Designing a minibinder against ribosome-binding factor A

The binder covers a mixed surface on ribosome-binding factor A from Bacillota: a patch of strands and loops, together with neighbouring helices, where aromatic and aliphatic side chains lie among charged ones.

Target sequence: MASVRYDRINEEIKKALSEIVREMKDPRISPMTTIMLVEATNDLKLAKVRVSVYDKDDSVRKETVAQLNRAEGFIARELGRRIDIRRIPTLKFTLDDSIEYSVHISEIINKLQTERAQLDANRNNAEEDKENTQNED

Starting binder, 92 residues: SYIEELKNIFANLVKEAKKREELSDAQLKFIENAKEALDLLAEASEETKKDLLKAVKEIVKKAKKSGDYHHALLEAAFLIFVVLEEFEKANQ

Modelled complex:
Amino acid sequence: MASVRYDRINEEIKKALSEIVREMKDPRISPMTTIMLVEATNDLKLAKVRVSVYDKDDSVRKETVAQLNRAEGFIARELGRRIDIRRIPTLKFTLDDSIEYSVHISEIINKLQTERAQLDANRNNAEEDKENTQNED
Amino acid sequence: SYIEELKNIFANLVKEAKKREELSDAQLKFIENAKEALDLLAEASEETKKDLLKAVKEIVKKAKKSGDYHHALLEAAFLIFVVLEEFEKANQ
């Protein structure tokens, strides 16, 4: 029962943060940024905010998160204008770098690379087998 | 075909995401380029296309539970691009 109320507050914060970040016109924040998860403490002093940045460039992803943290004061003020919660938490943004899209991407990439390597290995083995057969004559 | 299923799913994601939030010009361009990438992936192996479809279906499944179709759309588009890039590298 307490977890249901806690999840509702986290979802309210997530929705507001998504709007705030989308409306920011900061060139150091990628437009492909999404808020994945918000975990506020029970006393609402702190909220951990995981973000995904859909860009291949690791420096763009890291700079986006760094700028979000640098702009924390502005974002928290905007949050307080948009939602009615007892306390506006301090926000800590982290990059969601590991999770489900990384697994799916890695699996597909590995299969493509394995298919290429197997094709090359089969070609090389066929050449070796032919060469060894002639030498035994 | 797996590509036609992917196109249908992606179109539904676009439709659902637009119901809830505006998409920026950069996001709209990203999405249009992802649609073109699906046409190029028609030349990929059936296994590659099947695996991509499976991954996109999982993204949709999560979006249905969370209601977060904007995130799902961007994630699916990005996945399509990454797969296309690796497919093109493998055929160079």
């Amino acid at each position: 029962m307490a977890s249901v109320r806690y999840d509702r507050i986290n979802e309210e914060i997530k929705k507001a943060l998504s709007e705030i970040v989308r409306e920011m016109k900061d060139p150091r924040i990628s437009p492909m940024t999404t808020i994945m998860l918000v975990e506020a403490t029970n006393d609402l002093k702190l909220a951990k905010v995981r973000v995904s940045v859909y860009d291949k460039d690791d420096s763009v992803r890291k700079e986006t998160v760094a700028q979000l943290n640098r702009a924390e004061g502005f974002i928290a003020r905007e949050l307080g204008r948009r939602i009615d919660i007892r306390r506006i938490p301090t926000l800590k943004f982290t990059l969601d770098d590991s999770i489900e899209y990384s697994v799916h991407i890695s699996e597909i990439i590995n299969k493509l690379q394995t298919e290429r390597a197997q094709l090359d290995a089969n070609r090389n083995n066929a050449e070796e087998d032919k060469e060894n057969t002639q030498n035994e004559d | 075909s797996y590509i036609e299923e992917l196109k249908n799913i992606f179109a539904n994601l676009v439709k659902e995401a637009k119901k809830r939030e505006e998409l920026s010009d950069a996001q709209l361009k990203f999405i249009e380029n992802a649609k073109e990438a699906l046409d190029l992936l028609a030349e990929a192996s059936e296994e590659t296309k099947k695996d991509l479809l499976k991954a996109v279906k999982e993204i949709v499944k999560k979006a249905k539970k969370s209601g977060d179709y904007h995130h799902a759309l961007l994630e699916a588009a990005f996945l399509i691009f990454v797969v296309l890039e690796e497919f093109e590298k493998a055929n160079q």

All structures and binding outcomes here are computed, and none has been measured. Each step applies one or more substitutions to the current lead, the best design up to that point.

Step 1. Given H71N, the variant is expected to bind better than the starting design. In binder helix 4, H71 rests against target M36 and Y54 and hydrogen-bonds to Y54. Asparagine keeps these contacts and adds a hydrogen bond to target T34, suggesting that a compact polar group suits this site. The variant becomes the current lead.

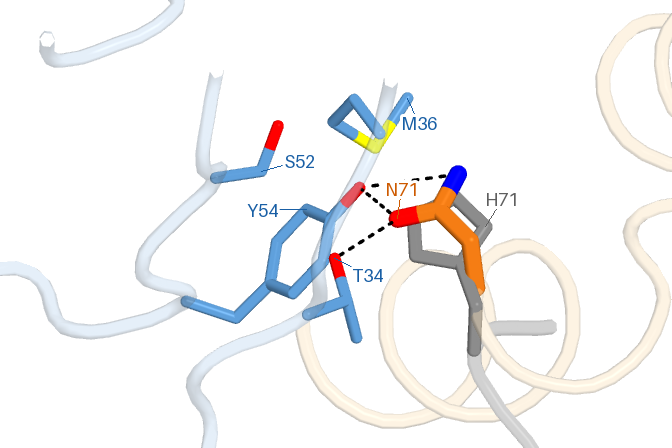
H71N, with the old side chain in gray, the new one in orange and target T34, M36, S52 and Y54 in blue. Dashes in these pictures mark polar contacts in a single prediction; the discussion ignores those that don't recur across predictions.

Step 2. Grafting T48V, D51S and E75Q onto the current lead improves its predicted grip. In helix 3, V48 stays against target L112 but gives up threonine's hydrogen bond to target E115, while S51 touches target K111 without the former salt bridge. In helix 4, Q75 remains beside target Y54 and Y101 and gains a backbone hydrogen bond with Y101. Removing a charge beside these rings may help, though no substitution is isolated. All three carry forward.

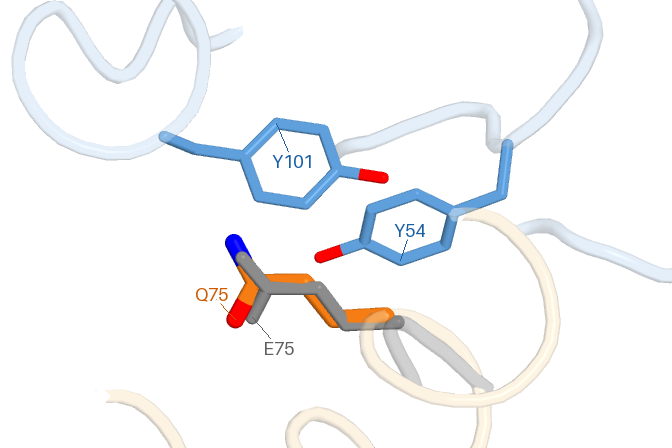
E75Q beside target Y54 and Y101.

Step 3. S45E, V82R and Q92L make the binder bind worse in the prediction. Loop residue S45 loses its hydrogen bond to target E115, and the glutamate only grazes target R116. In helix 4, R82 puts a positive charge against target K56, where valine was neutral. Either change could be costly, whereas position 92 has little contact to lose. The current lead stands.

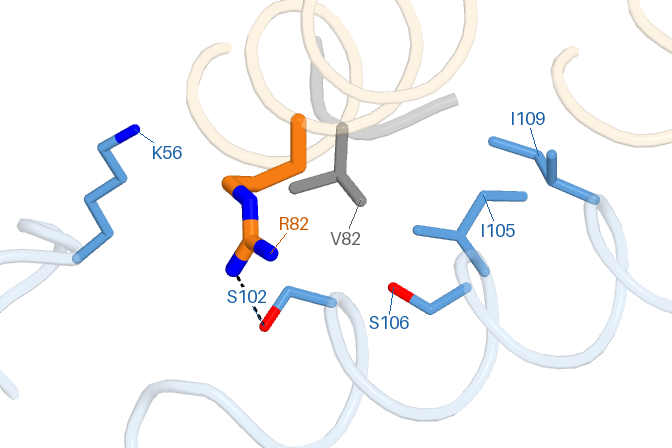
V82R among target K56, S102, I105, S106 and I109.

Step 4. With E21V, F78L and F87L, the variant is expected to fall far short of the current lead. Loop position 21 loses its salt bridge to target R22. In helix 4, F78 lies against target Y54, D55, K56 and Y101, and the smaller leucine no longer reaches K56; L87 still meets target L112. The lost charge pair and the lost ring at 78 are both plausible causes.

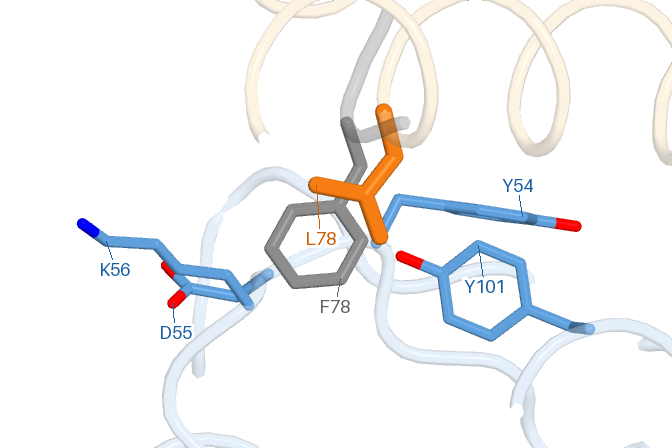
F78L with target Y54, D55, K56 and Y101.

Step 5. Adding F30Y, F78M and A90I greatly loosens the modelled grip. Y30, in helix 2, keeps its contact with target M32, and I90, near the end of helix 4, reaches target L112 as well as R116. M78 loses target Y101, and binder salt bridges to target R22 and E100 disappear. A flexible chain may be a poor replacement for the ring at 78, but its share is uncertain.

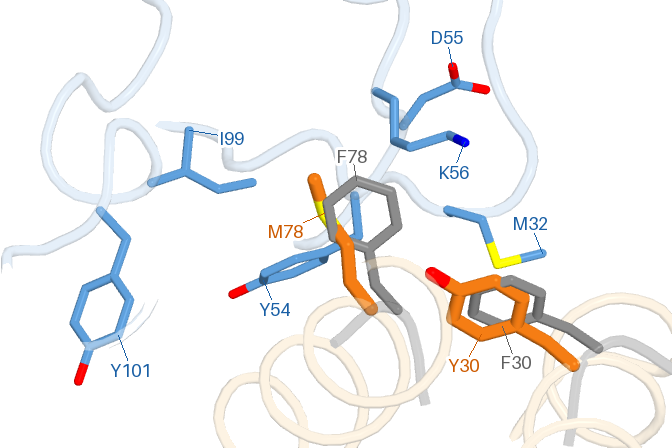
F78M and F30Y with target M32, Y54, D55, K56 and Y101.

Step 6. Q75W, F78H and E85D make predicted binding much worse. W75 still touches target Y54 and Y101, H78 adds hydrogen bonds to target Y101 and the D55 backbone, and D85 in helix 4 keeps the salt bridge to target K56. Elsewhere, polar links to target K14, R22 and P31 vanish. Extra bulk at 75 or polarity at 78 may disturb the wider fit, and the new hydrogen bonds do not compensate.

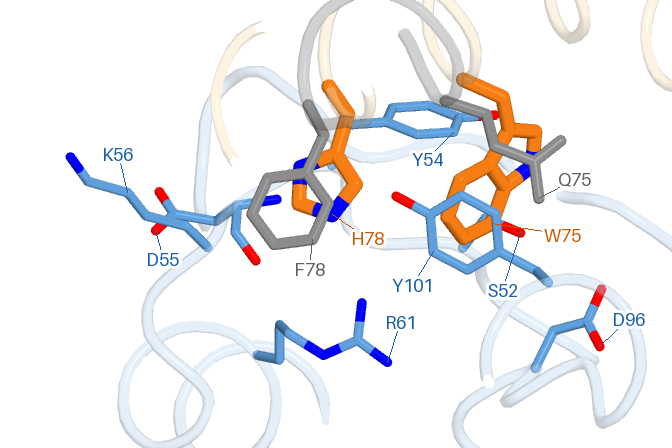
F78H and Q75W with nearby target residues, including Y54, D55, K56 and Y101.

Step 7. Given A55G, L74F and N91G, binding is expected to be weaker than the current lead's. In helix 3, G55 loses most of alanine's contact with target H104. In helix 4, F74 meets the same target residues as leucine (M32, T34 and Y54), and G91 gives up a marginal contact. Glycine tends to destabilize helices, which may contribute along with the added bulk at 74.

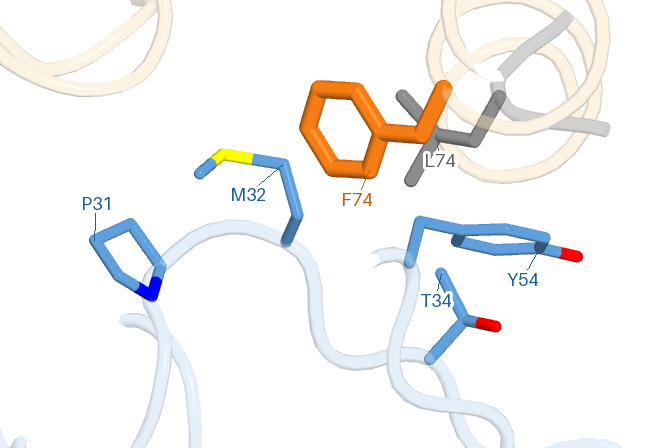
L74F with target P31, M32, T34 and Y54.

Step 8. Grafting E22K, S51D and L79I onto the current lead leaves its predicted grip about the same. Loop position 22 only skims target R22 with either charge. D51 restores the salt bridge to target K111 and touches I108, while I79 in helix 4 keeps target I105 but loses Y101. Gains and losses may cancel, and the variant is not kept.

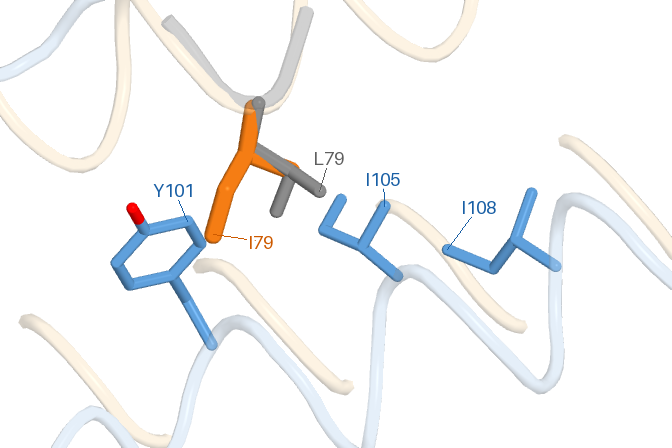
L79I near target Y101, I105 and I108.

Step 9. E47L and L74V make the binder bind far worse by prediction. In the current lead, E47 in helix 3 is only just in reach of target K111, while L74 nestles against target M32, T34 and Y54. The variant cannot be placed reliably, so its contacts are unknown. Valine, shorter and less suited to a helix, may fill the site at 74 poorly.

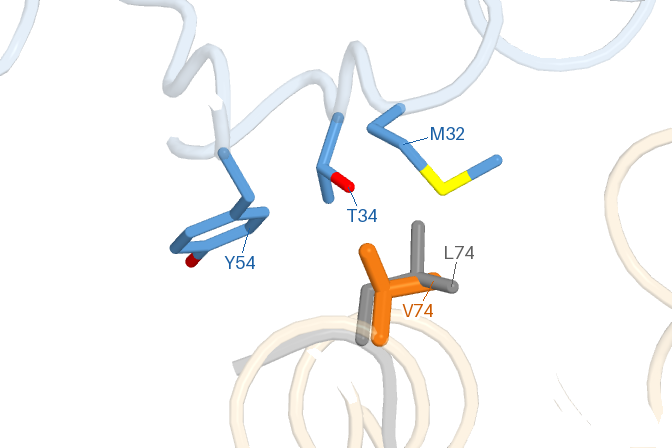
L74V with target M32, T34 and Y54.

Step 10. With V48K, F78I and F87M, the variant is expected to trail the current lead by a wide margin. Binder V48 and F87 both lean on target L112, and F78 bridges the target's Y54 loop and Y101. Again no dependable binding position emerges. A charge beside a leucine and the removal of two rings could each weaken this hydrophobic interface.

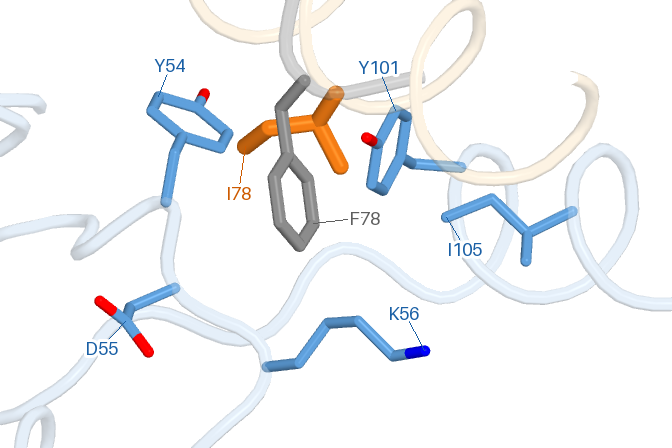
F78I, overlaid on the earlier design's pose, with target Y54, D55, K56, Y101 and I105.

Step 11. Introducing F30K, N71D and L79I tightens the modelled grip. K30 still lies against target M32, presumably through its aliphatic stem, and D71 keeps the hydrogen bonds to target T34 and Y54. I79 contacts target Y101 and I105 without the earlier backbone hydrogen bond. Binder F78 now reaches target I105, and binder E22 gains a backbone hydrogen bond with target R22. These shifts single out no one cause. All three substitutions enter the current lead.

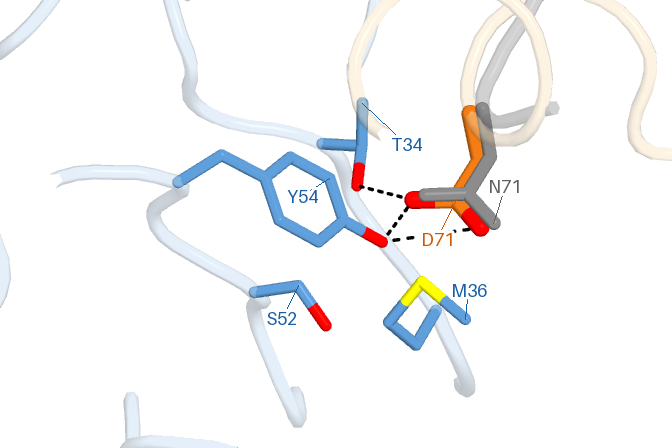
N71D with target T34, M36, S52 and Y54.

Step 12. S51K, D71L and F78Y make computed binding worse. L71 cannot form aspartate's hydrogen bonds to target T34 and Y54, and it also loses M36. K51 brings a like charge to target K111, and Y78 exchanges target Y101 for I99. The missing hydrogen bonds are a reasonable suspect, in keeping with step 1, though all three changes could contribute.

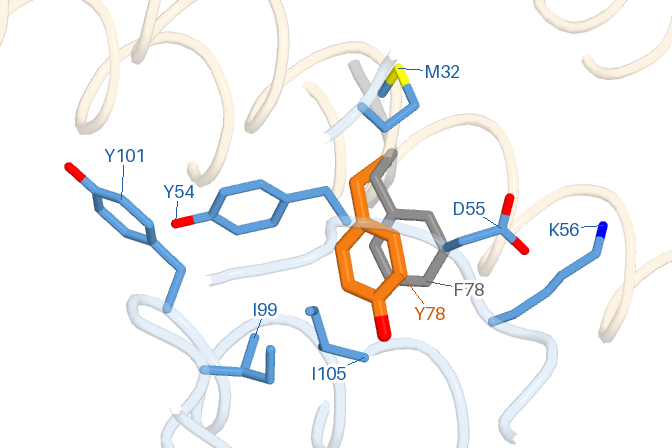
F78Y with target Y54, D55, K56, I99, Y101 and I105.

Step 13. Given E22D, the variant is expected to roughly equal the current lead. Both loop residues make a backbone hydrogen bond with target R22, an interaction that seems indifferent to the length of the acidic side chain. The binder keeps E22.

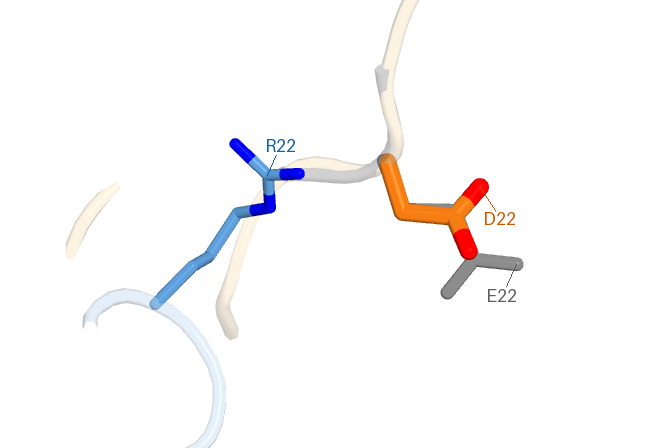
E22D beside target R22.

Step 14. Grafting S24D, Q75Y and N91Y onto the current lead loosens its predicted grip. Loop residue D24 makes fuller contact with target R22 than serine does, and Y91 finds target L119. Y75, however, holds only target Y54, where glutamine also touches Y101. Gains at the rim may not repay a loss at the centre.

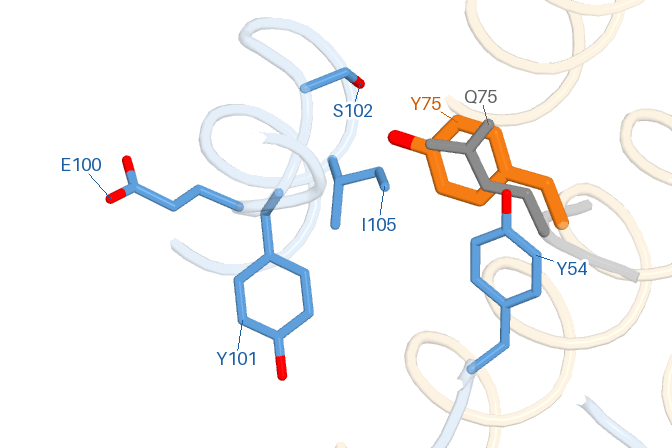
Q75Y with target Y54, E100, Y101, S102 and I105.

Step 15. E21D and Q75M make the binder bind better in the prediction. Binder E21 by now only brushes target S18, whereas D21 forms a salt bridge with target R22, despite the like charge of target E19 nearby. M75 keeps target Y54 and Y101, and binder I79 gains target H104. The charge pair and methionine's pliable, nonpolar fit against the rings may both help. Both substitutions carry forward.

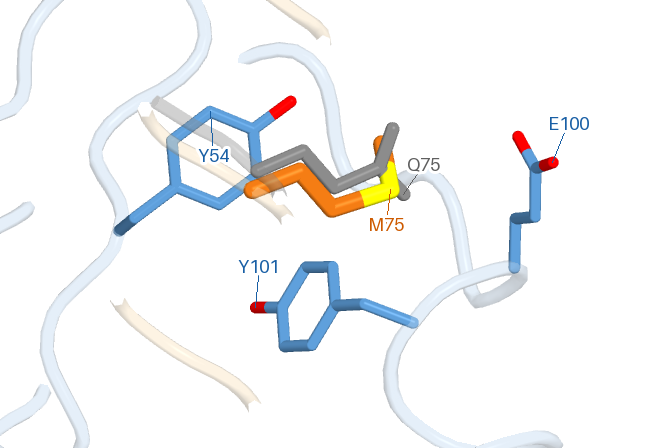
Q75M with target Y54, E100 and Y101.

Step 16. With D68H, binding is expected to be about level with the current lead. This loop position trades a salt bridge to target K14 for contact with target M36. The salt bridge thus appears replaceable, at least when another contact takes over. The binder keeps D68.

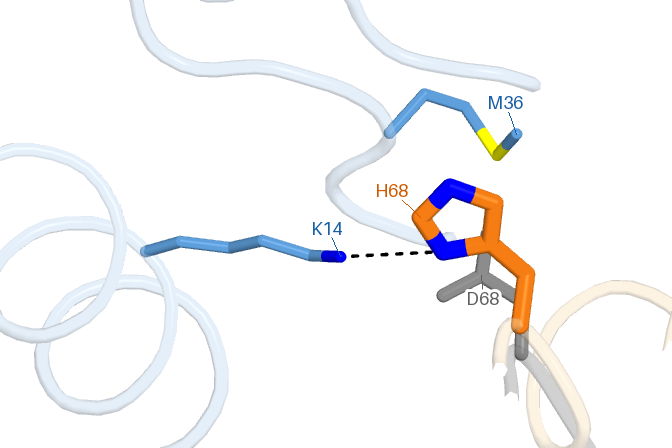
D68H near target K14 and M36.

Step 17. Adding A55F and E86M sharply weakens the modelled grip. F55 reaches target Y101 as well as H104, while M86 in helix 4 touches target I109 as glutamate does. Nearby, binder I79 loses target H104 and binder V82 loses target I105. The large ring may prop the helices apart, although an effect of losing the charge at 86 cannot be excluded.

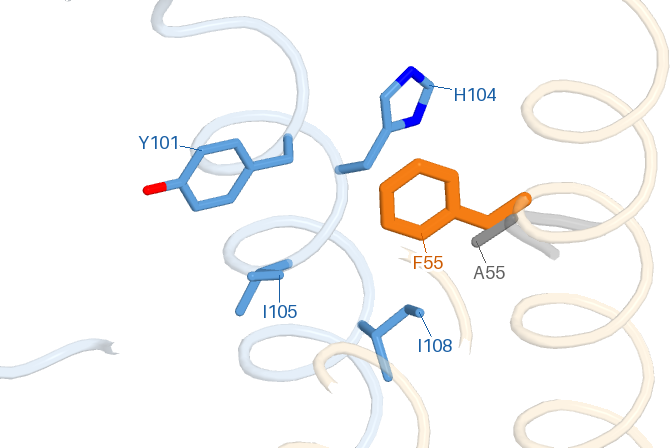
A55F with target Y101, H104, I105 and I108.

Step 18. E47N and L74E make predicted binding far worse. Binder E47 has only glancing contacts with target K111 and E115, while L74 is seated against target M32, T34 and Y54. The variant's placement is too uncertain to give contacts, but a charge in leucine's largely nonpolar site is the likelier problem.

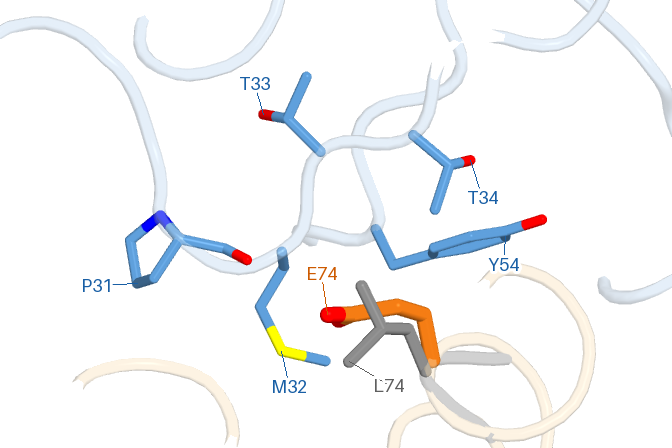
L74E, overlaid on the earlier design's pose, with target P31, M32, T33, T34 and Y54.

Step 19. Given A26V, E47L and L52I, the variant is expected to fall short of the current lead. V26 in helix 2 keeps target P31, I52 in helix 3 keeps target I108, and L47 settles against target K111, so the contacts do not explain the decline. E47L is compatible with a defined complex here, which points toward L74V as the larger problem in step 9.

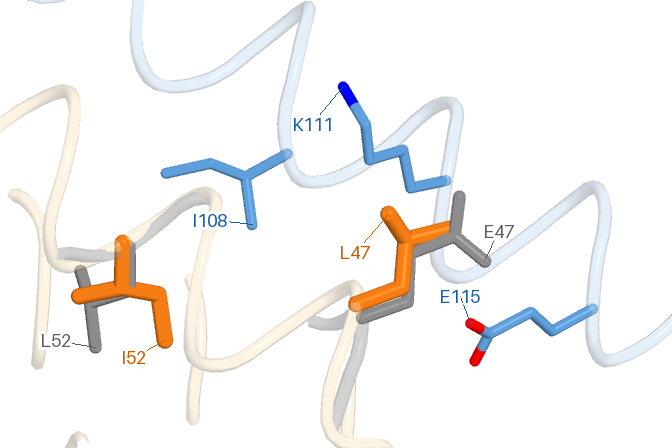
E47L and L52I with target I108, K111 and E115.

The best design overall comes from step 15. It differs from the start by E21D, F30K, T48V, D51S, H71D, E75M and L79I, and is predicted to bind far better, with a confidently modelled interface.

Final sequence: SYIEELKNIFANLVKEAKKRDELSDAQLKKIENAKEALDLLAEASEEVKKSLLKAVKEIVKKAKKSGDYHDALLMAAFIIFVVLEEFEKANQ

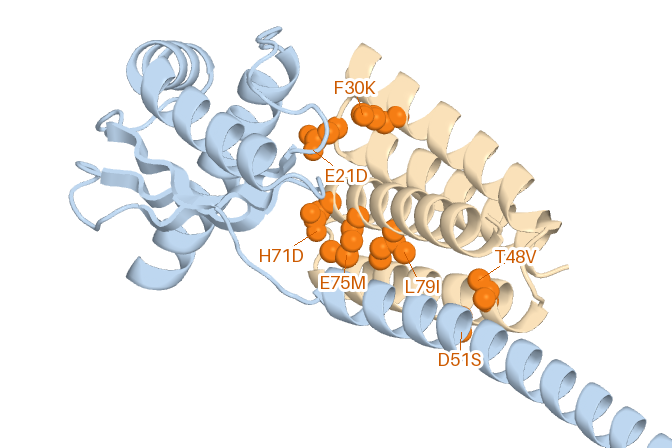
The whole final complex, with the target in pale blue, the binder in pale orange and side chains that differ from the start as orange spheres.

The predictions favor an interface carried by binder helix 4, centred on target Y54 and Y101. Binder position 71 does best with a small hydrogen-bonding residue, asparagine or aspartate, facing target T34 and Y54; H71N is the only gain traced to a single substitution. The preferred neighbours are leucine at 74, methionine or glutamine at 75 and phenylalanine at 78. Every variant replacing L74 or F78 fares worse, although each carries other substitutions too.

Along the target helix from H104 to L112, the favored design offers a small alanine at 55 and nonpolar side chains at 48, 52, 79, 82, 83 and 87. At the rim, it pairs acids at binder 21, 68 and 85 with target R22, K14 and K56 respectively, while positions 22 and 68 tolerate some change. On the evidence of combined substitutions, the predictions discourage large rings at 55 and 75, glycine at 55, leucine at 71, a shorter, bulkier or charged residue at 74, any tested replacement for F78, and positive charges set against target K56 or K111.